# Design review of a nanobody against an archaeal ACT domain-containing protein

The target is an ACT domain-containing protein from Archaea, possibly a single domain of it.

Target sequence: MGMVESYRATIEWVGPAKLGTILLSAASRPGCSANLIETGGEVRLIVTIEDESIQSLRDTVDDLMVALADIEENDQ

Starting nanobody, numbered sequentially along the chain: QLQLQESGPGLVKPSETLSLTCTVSGGSINLSFYYWGWIRQPPGKGLEWIGHISSAFGTEYNPSLENRVTISVDTSKNQFSLKLSSVTAADTAVYYCARARGRNSLGGHRGQGTLVTVSS

Backbone model:
């Protein structure tokens, strides 16, 4: 079985380190890779999403953005 | 906290370009989990999604308007804008900028809205 071409999207966020760690854990999903980078007293979260289908990629990104936004809003 | 404020001319002549700016405070446009977009409500009608921008997918537009619409971002001012060209009376509406959680941005945080009248 050979490698299949995939589609890629990137989501970025900047904020407090403690919240960033929670978001990183939530972004640990099939087809997603996430990293935190320190930036001036905050952290930058970078989530890369890959999928073999453009339709599936869009659905995954939408679901992920909703989930991460929920975490951010509930951190109040 | 999060605030969105529309600005721009309230009166535009037919065939000209409608131009609005949304100034965002309490959040960053390009480093967020949200879609940033424009919606409008013509007098006596429902809300219509115009388009939005996100970090994941860039700009996306309502197909019925895509030939006339440009949405852009100025990250240095934390602003995004709407340009709608070749306007007619049918483009008279209250225009809102909005932060939304889904691709169809009718249910998110909106600014107060600004009435734009297309008239001679």
């Amino acid at each position: 079985m050979g490698m299949v071409e995939s589609y890629r999207a990137t989501i970025e966020w900047v904020g407090p380190a403690k919240l960033g760690t929670i978001l990183l854990s939530a972004a640990s999903r099939p087809g997603c890779s996430a990293n935190l980078i320190e930036t001036g007293g905050e952290v930058r979260l970078i989530v890369t999403i890959e999928d073999e289908s453009i339709q599936s990629l869009r659905d995954t990104v939408d679901d992920l953005m909703v989930a991460l936004a929920d975490i951010e809003e509930n951190d109040q | 906290q999060l605030q969105l404020q529309e600005s721009g001319p309230g009166l535009v002549k037919p065939s000209e370009t409608l131009s609005l700016t949304c100034t965002v405070s309490g959040g960053s446009i390009n480093l967020s989990f949200y879609y940033w977009g424009w919606i409008r409500q013509p007098p006596g009608k429902g809300l219509e999604w115009i388009g939005h921008i996100s970090s994941a997918f860039g700009t996306e537009y309502n197909p019925s308007l895509e030939n006339r619409v440009t949405i852009s971002v100025d990250t240095s001012k934390n602003q995004f804008s709407l340009k709608l060209s070749s306007v007619t009376a049918a483009d008279t509406a209250v225009y809102y900028c909005a932060r939304a959680r889904g691709r169809n941005s009718l249910g998110g945080h909106r600014g107060q809205g600004t009435l734009v009248t297309v008239s001679s």

All structures and binding outcomes here are computed predictions, not measurements.

Round 1. When it comes to F33M, predicted binding gets worse. In the binder's CDR1, Phe33 nestles among the target's Ile11, Trp13, Leu23, Leu68 and Ala69, a hydrophobic pocket between strand and helices. Methionine keeps most of these and reaches target Glu72, but loses Ile11, and some contacts shift elsewhere. A flexible chain probably fills this pocket less well than a flat ring. The starting design remains the current lead.

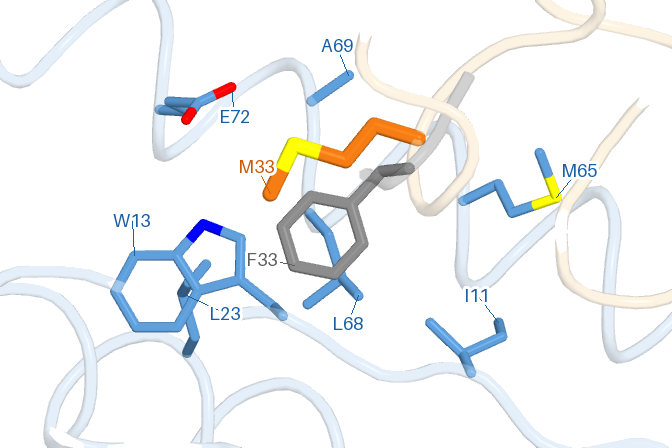
F33M, with the old side chain gray, the new one orange, and target residues including Ile11, Trp13 and Leu68 blue. In every panel, a dashed line is a polar contact in that particular model; a bond that most other predictions lack is treated as absent in the text.

Round 2. With F33R, the binder is predicted to bind far less tightly. The model cannot place this variant reliably, so its contacts are unknown. A likely cause is the cost of burying a charged group in the nonpolar pocket that phenylalanine occupies.

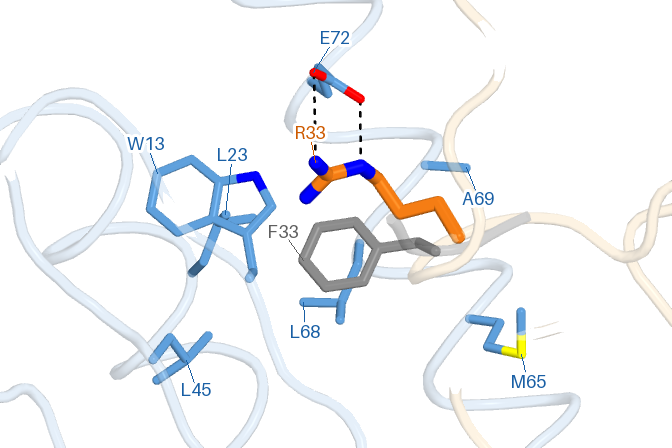
F33R among target residues including Trp13, Leu23, Leu68 and Glu72.

Round 3. E60Q against this target has essentially no predicted effect. Glu60 in CDR2 forms a salt bridge with target Arg58, whereas glutamine finds no lasting partner. The bridge seems to add little, as is common where water competes for charged groups. The edit is not kept.

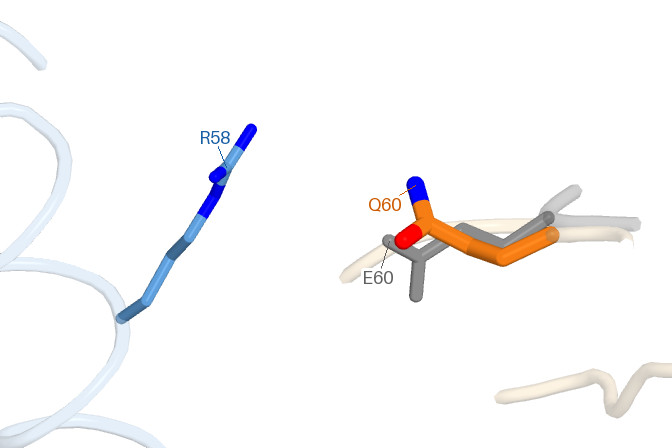
E60Q with target Arg58.

Round 4. In the event of R99Q, affinity is expected to stay put. The salt bridge from CDR3's Arg99 to target Glu73 disappears, and binder Arg101 stops resting against target Asp70. Binder Tyr34 and Arg101 still engage Glu73, which may explain the tolerance. The current lead keeps Arg99.

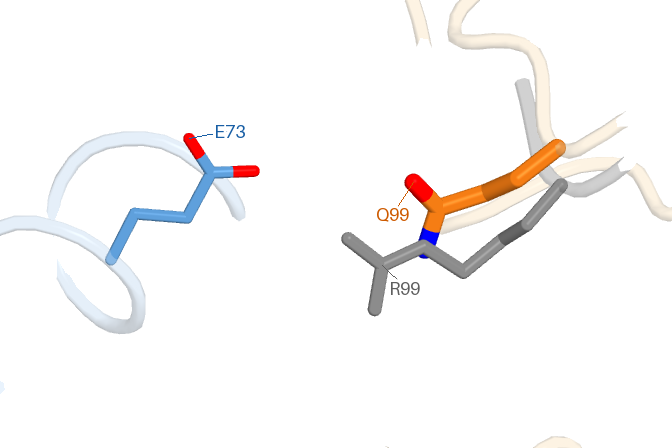
R99Q with target Glu73.

Round 5. The L31I variant is set against the current lead, and its predicted binding is about the same. Leu31 in CDR1 lies against target Glu12 and Val14, while isoleucine, branched nearer the backbone, holds neither. These contacts appear dispensable, and the edit is set aside.

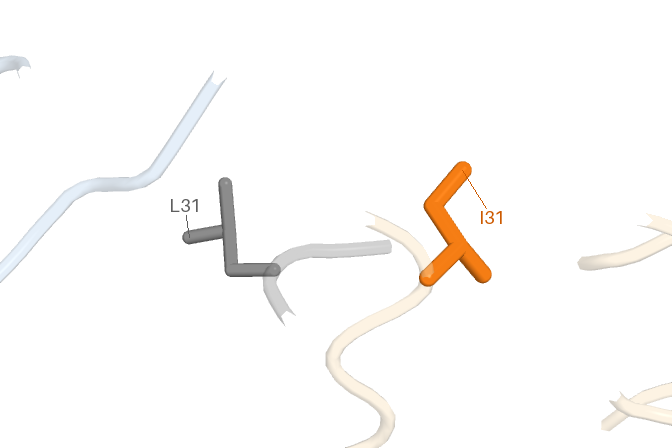
L31I, with the old binder superimposed on the new pose.

Round 6. As for S32R, modelled binding stays about where it was. Ser32 in CDR1 only grazes target Glu12. Arginine leans on target Trp13 and pairs with target Glu72, which also gains a hydrogen bond from binder Asn30. However, binder Leu31 loses its contacts and Phe33 parts from target Leu23. Gains and losses may cancel, and serine stays.

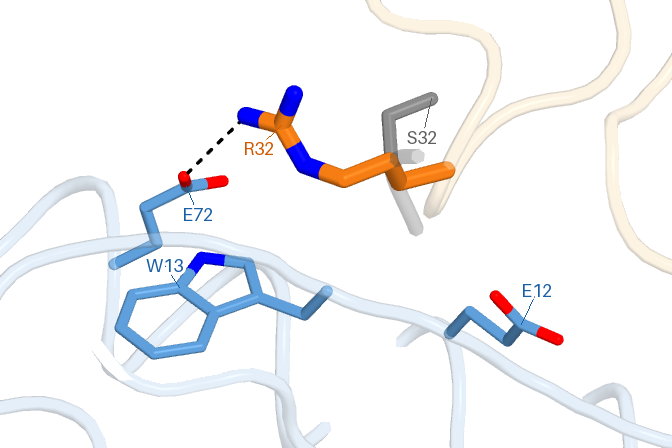
S32R with target Glu12, Trp13 and Glu72.

Round 7. With A56M, the binder is predicted to hold the target less tightly. Ala56 in CDR2 sits just within reach of the target's strand residues Ala9, Thr10 and Ile11 and helix residues Val61 and Met65. Methionine presses against all but Thr10, while binder Arg101 loses its hydrogen bond to the backbone of target Val66. Despite the added contact, the long side chain may crowd this space.

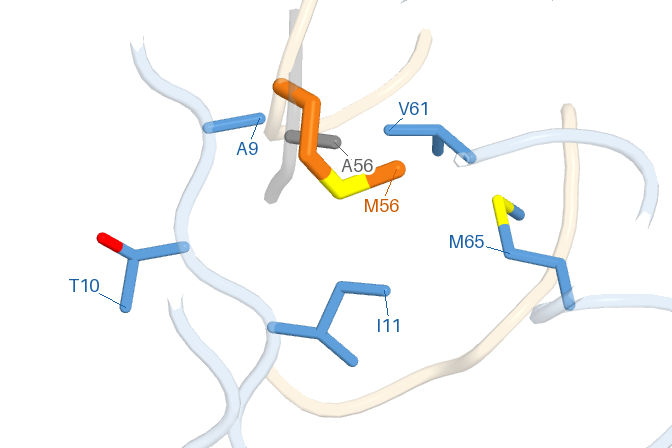
A56M with target Ala9, Thr10, Ile11, Val61 and Met65.

Round 8. A56V against this target is predicted to be favorable. Valine settles against target Ile11. Elsewhere, binder Asn30 gains a hydrogen bond to target Glu72, and binder Ser32 gains one to the backbone of target Glu12. Binder Leu31 lets go, and Arg101 trades its hydrogen bond to target Val66 for packing. A compact branched group plausibly fits where alanine is too small and methionine too long, though the shifts elsewhere may contribute. A56V becomes the current lead.

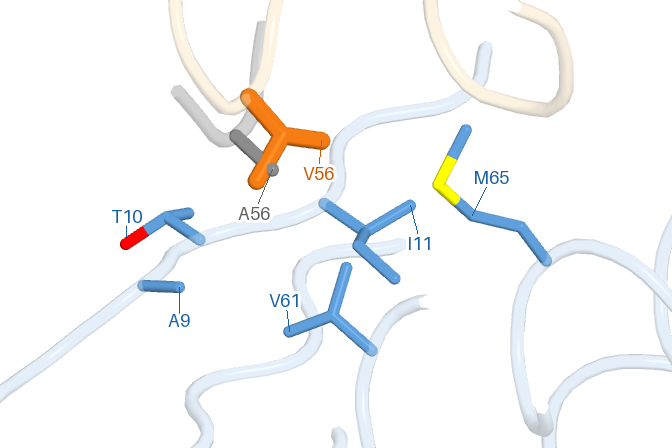
A56V with target Ala9, Thr10, Ile11, Val61 and Met65.

Round 9. In the event of F57A, affinity is expected to fall sharply. Phe57 in CDR2 covers Arg58 and Val61 on the target helix, and alanine maintains neither contact. Binder Val56 picks up target Met65, but this apparently cannot replace the ring's broad nonpolar surface.

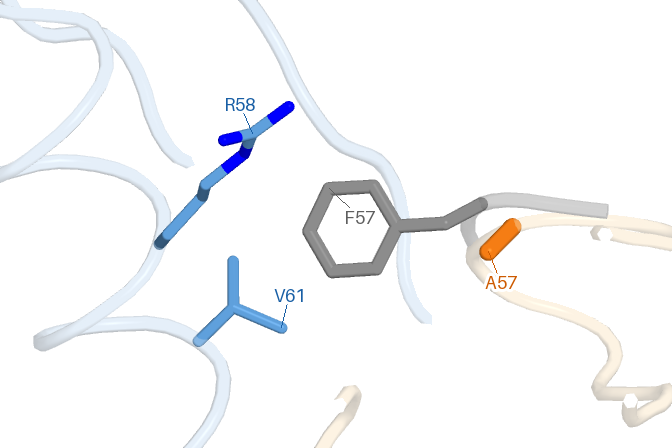
F57A with target Arg58 and Val61.

Round 10. Set against the current lead, the Y34D variant shows inferior predicted binding. Tyr34 in CDR1 rests on target Ala69 and hydrogen bonds to target Glu73, while aspartate merely brushes the helix. The hydrogen bonds from binder Asn30 and Ser32 also go, as does binder Tyr35's contact with target Met65, although Leu31 and Val56 gain some packing. Aspartate is probably too short, and its charge ill suited to this acidic stretch.

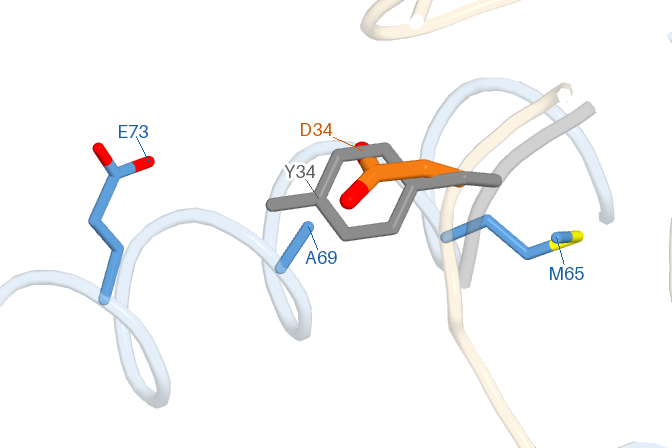
Y34D with target Met65, Ala69 and Glu73.

Round 11. When it comes to S32M, computed binding gets worse. In the current lead, binder Ser32 hydrogen bonds to the backbone of target Glu12, and methionine replaces that bond with simple packing. Leaving a strand's polar backbone without its partner may be the cost. Size alone is a weaker explanation, since arginine is tolerated in the starting design, which lacks this bond.

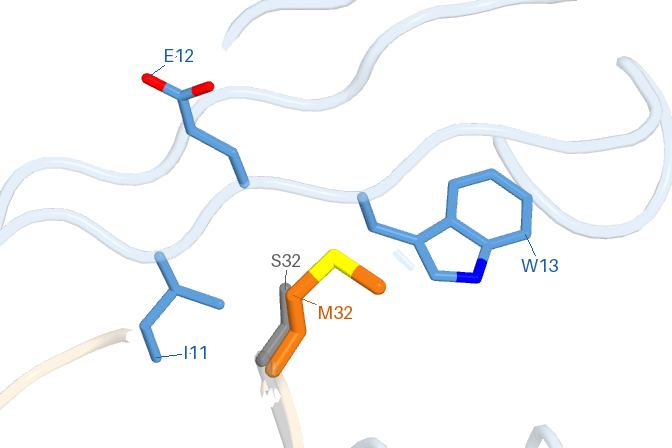
S32M with target Ile11, Glu12 and Trp13.

Round 12. With F33Y, the binder is modelled as binding far less tightly. Tyrosine makes hydrogen bonds to target Trp13 and Glu72 and touches target Met65, but gives up the pocket's Ile11 and Leu23. Its hydroxyl probably keeps the ring from seating among those nonpolar residues. Together with methionine and arginine, this suggests a pocket selective for both shape and hydrophobicity.

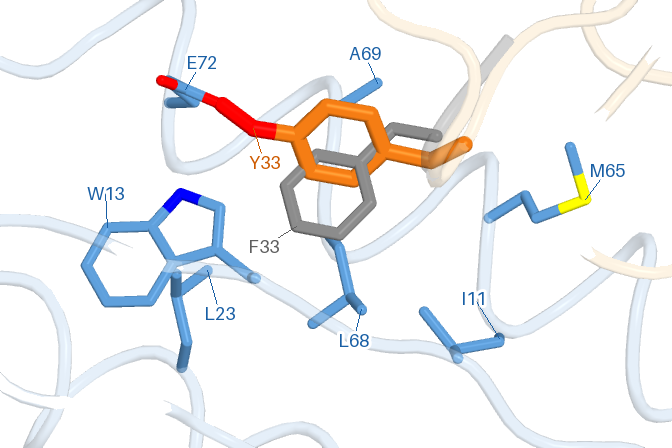
F33Y among target residues including Ile11, Trp13, Leu23 and Glu72.

Round 13. N30R against this target is predicted to be unfavorable. Asn30 in CDR1 hydrogen bonds to target Glu72, whereas arginine ends up near the like charge of target Arg44. Binder Ser32 also loses its hydrogen bond, and Phe33 and Arg101 lose some packing while Leu31 and Val56 gain some. Repulsion and the missing bonds plausibly outweigh those gains.

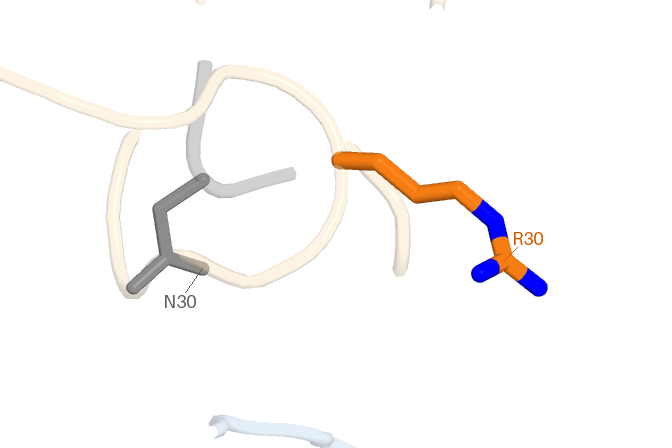
N30R, with the old binder superimposed on the new pose.

Round 14. In the event of R103L, affinity is expected to increase. Arg103 in CDR3 forms salt bridges with target Asp59 and Asp62, but lies against the positively charged target Arg58. Leucine keeps the contact with Arg58, and its backbone hydrogen bonds to Asp62. Removing repulsion while covering the aliphatic part of Arg58 seems worth more than the bridges. A56V/R103L becomes the current lead.

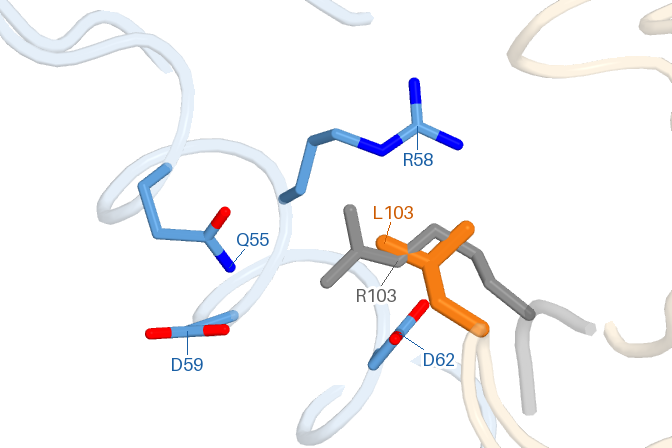
R103L with target Gln55, Arg58, Asp59 and Asp62.

Round 15. The R101Y variant is compared with the current lead, and its predicted binding is inferior. Arg101 in CDR3 touches target Val66 and forms salt bridges with target Asp70 and Glu73. Tyrosine preserves only the Val66 contact, which suggests that positive charge matters at this acidic end of the helix.

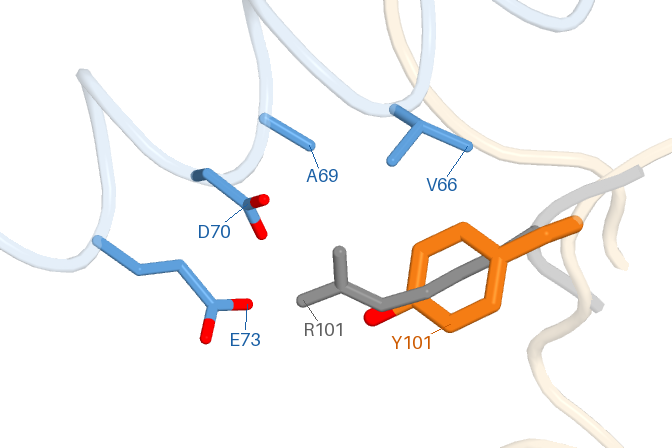
R101Y with target Val66, Ala69, Asp70 and Glu73.

Round 16. As for F57L, predicted binding gets much worse. In the current lead, binder Phe57 spans target Ala9, Arg58 and Val61. Leucine reaches only Val61, and the backbone of binder Leu103 loses its bond to target Asp62. Given the similar result with alanine, hydrophobicity alone seems insufficient without the ring's reach and flat face.

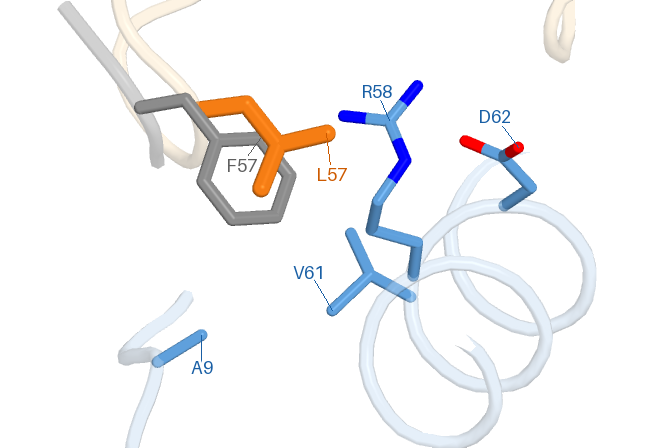
F57L with target Ala9, Arg58, Val61 and Asp62.

The best design overall is A56V/R103L. It is predicted to bind far better than the starting nanobody, and its interface is modelled with confidence.

Final sequence: QLQLQESGPGLVKPSETLSLTCTVSGGSINLSFYYWGWIRQPPGKGLEWIGHISSVFGTEYNPSLENRVTISVDTSKNQFSLKLSSVTAADTAVYYCARARGLNSLGGHRGQGTLVTVSS

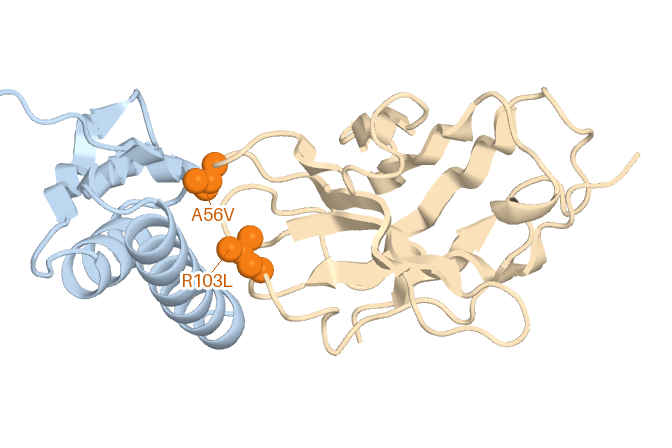
The final complex, with the target pale blue, the binder pale orange, and the A56V/R103L side chains as orange spheres.

The predictions favor a binder that covers the target's hydrophobic strand and helix surface with two phenylalanines. Binder Phe33 fills the pocket around target Ile11, Trp13, Leu23 and Leu68, and binder Phe57 spans target Ala9, Arg58 and Val61. Every replacement tried at either position weakens predicted binding, even tyrosine at 33 and leucine at 57. Binder position 56 does best with a compact valine, and 103 with an uncharged leucine beside target Arg58.

Around this core, the predictions favor binder Arg101 facing target Asp70 and Glu73, binder Tyr34 reaching target Glu73, and small hydrogen bonding residues at binder positions 30 and 32. Binder Tyr35 contacts target Asp62 and Met65, but its importance is untested. Binder Leu31, Glu60 and Arg99 each tolerate the one substitution tried.

The changes to avoid on the binder are polar or charged groups at 33, loss of either phenylalanine ring, a long side chain at 56, aspartate at 34, and positive charge close to target Arg44 or Arg58. Added contacts do not by themselves improve predicted binding, which seems to depend more on how well each side chain's shape and charge suit its surroundings.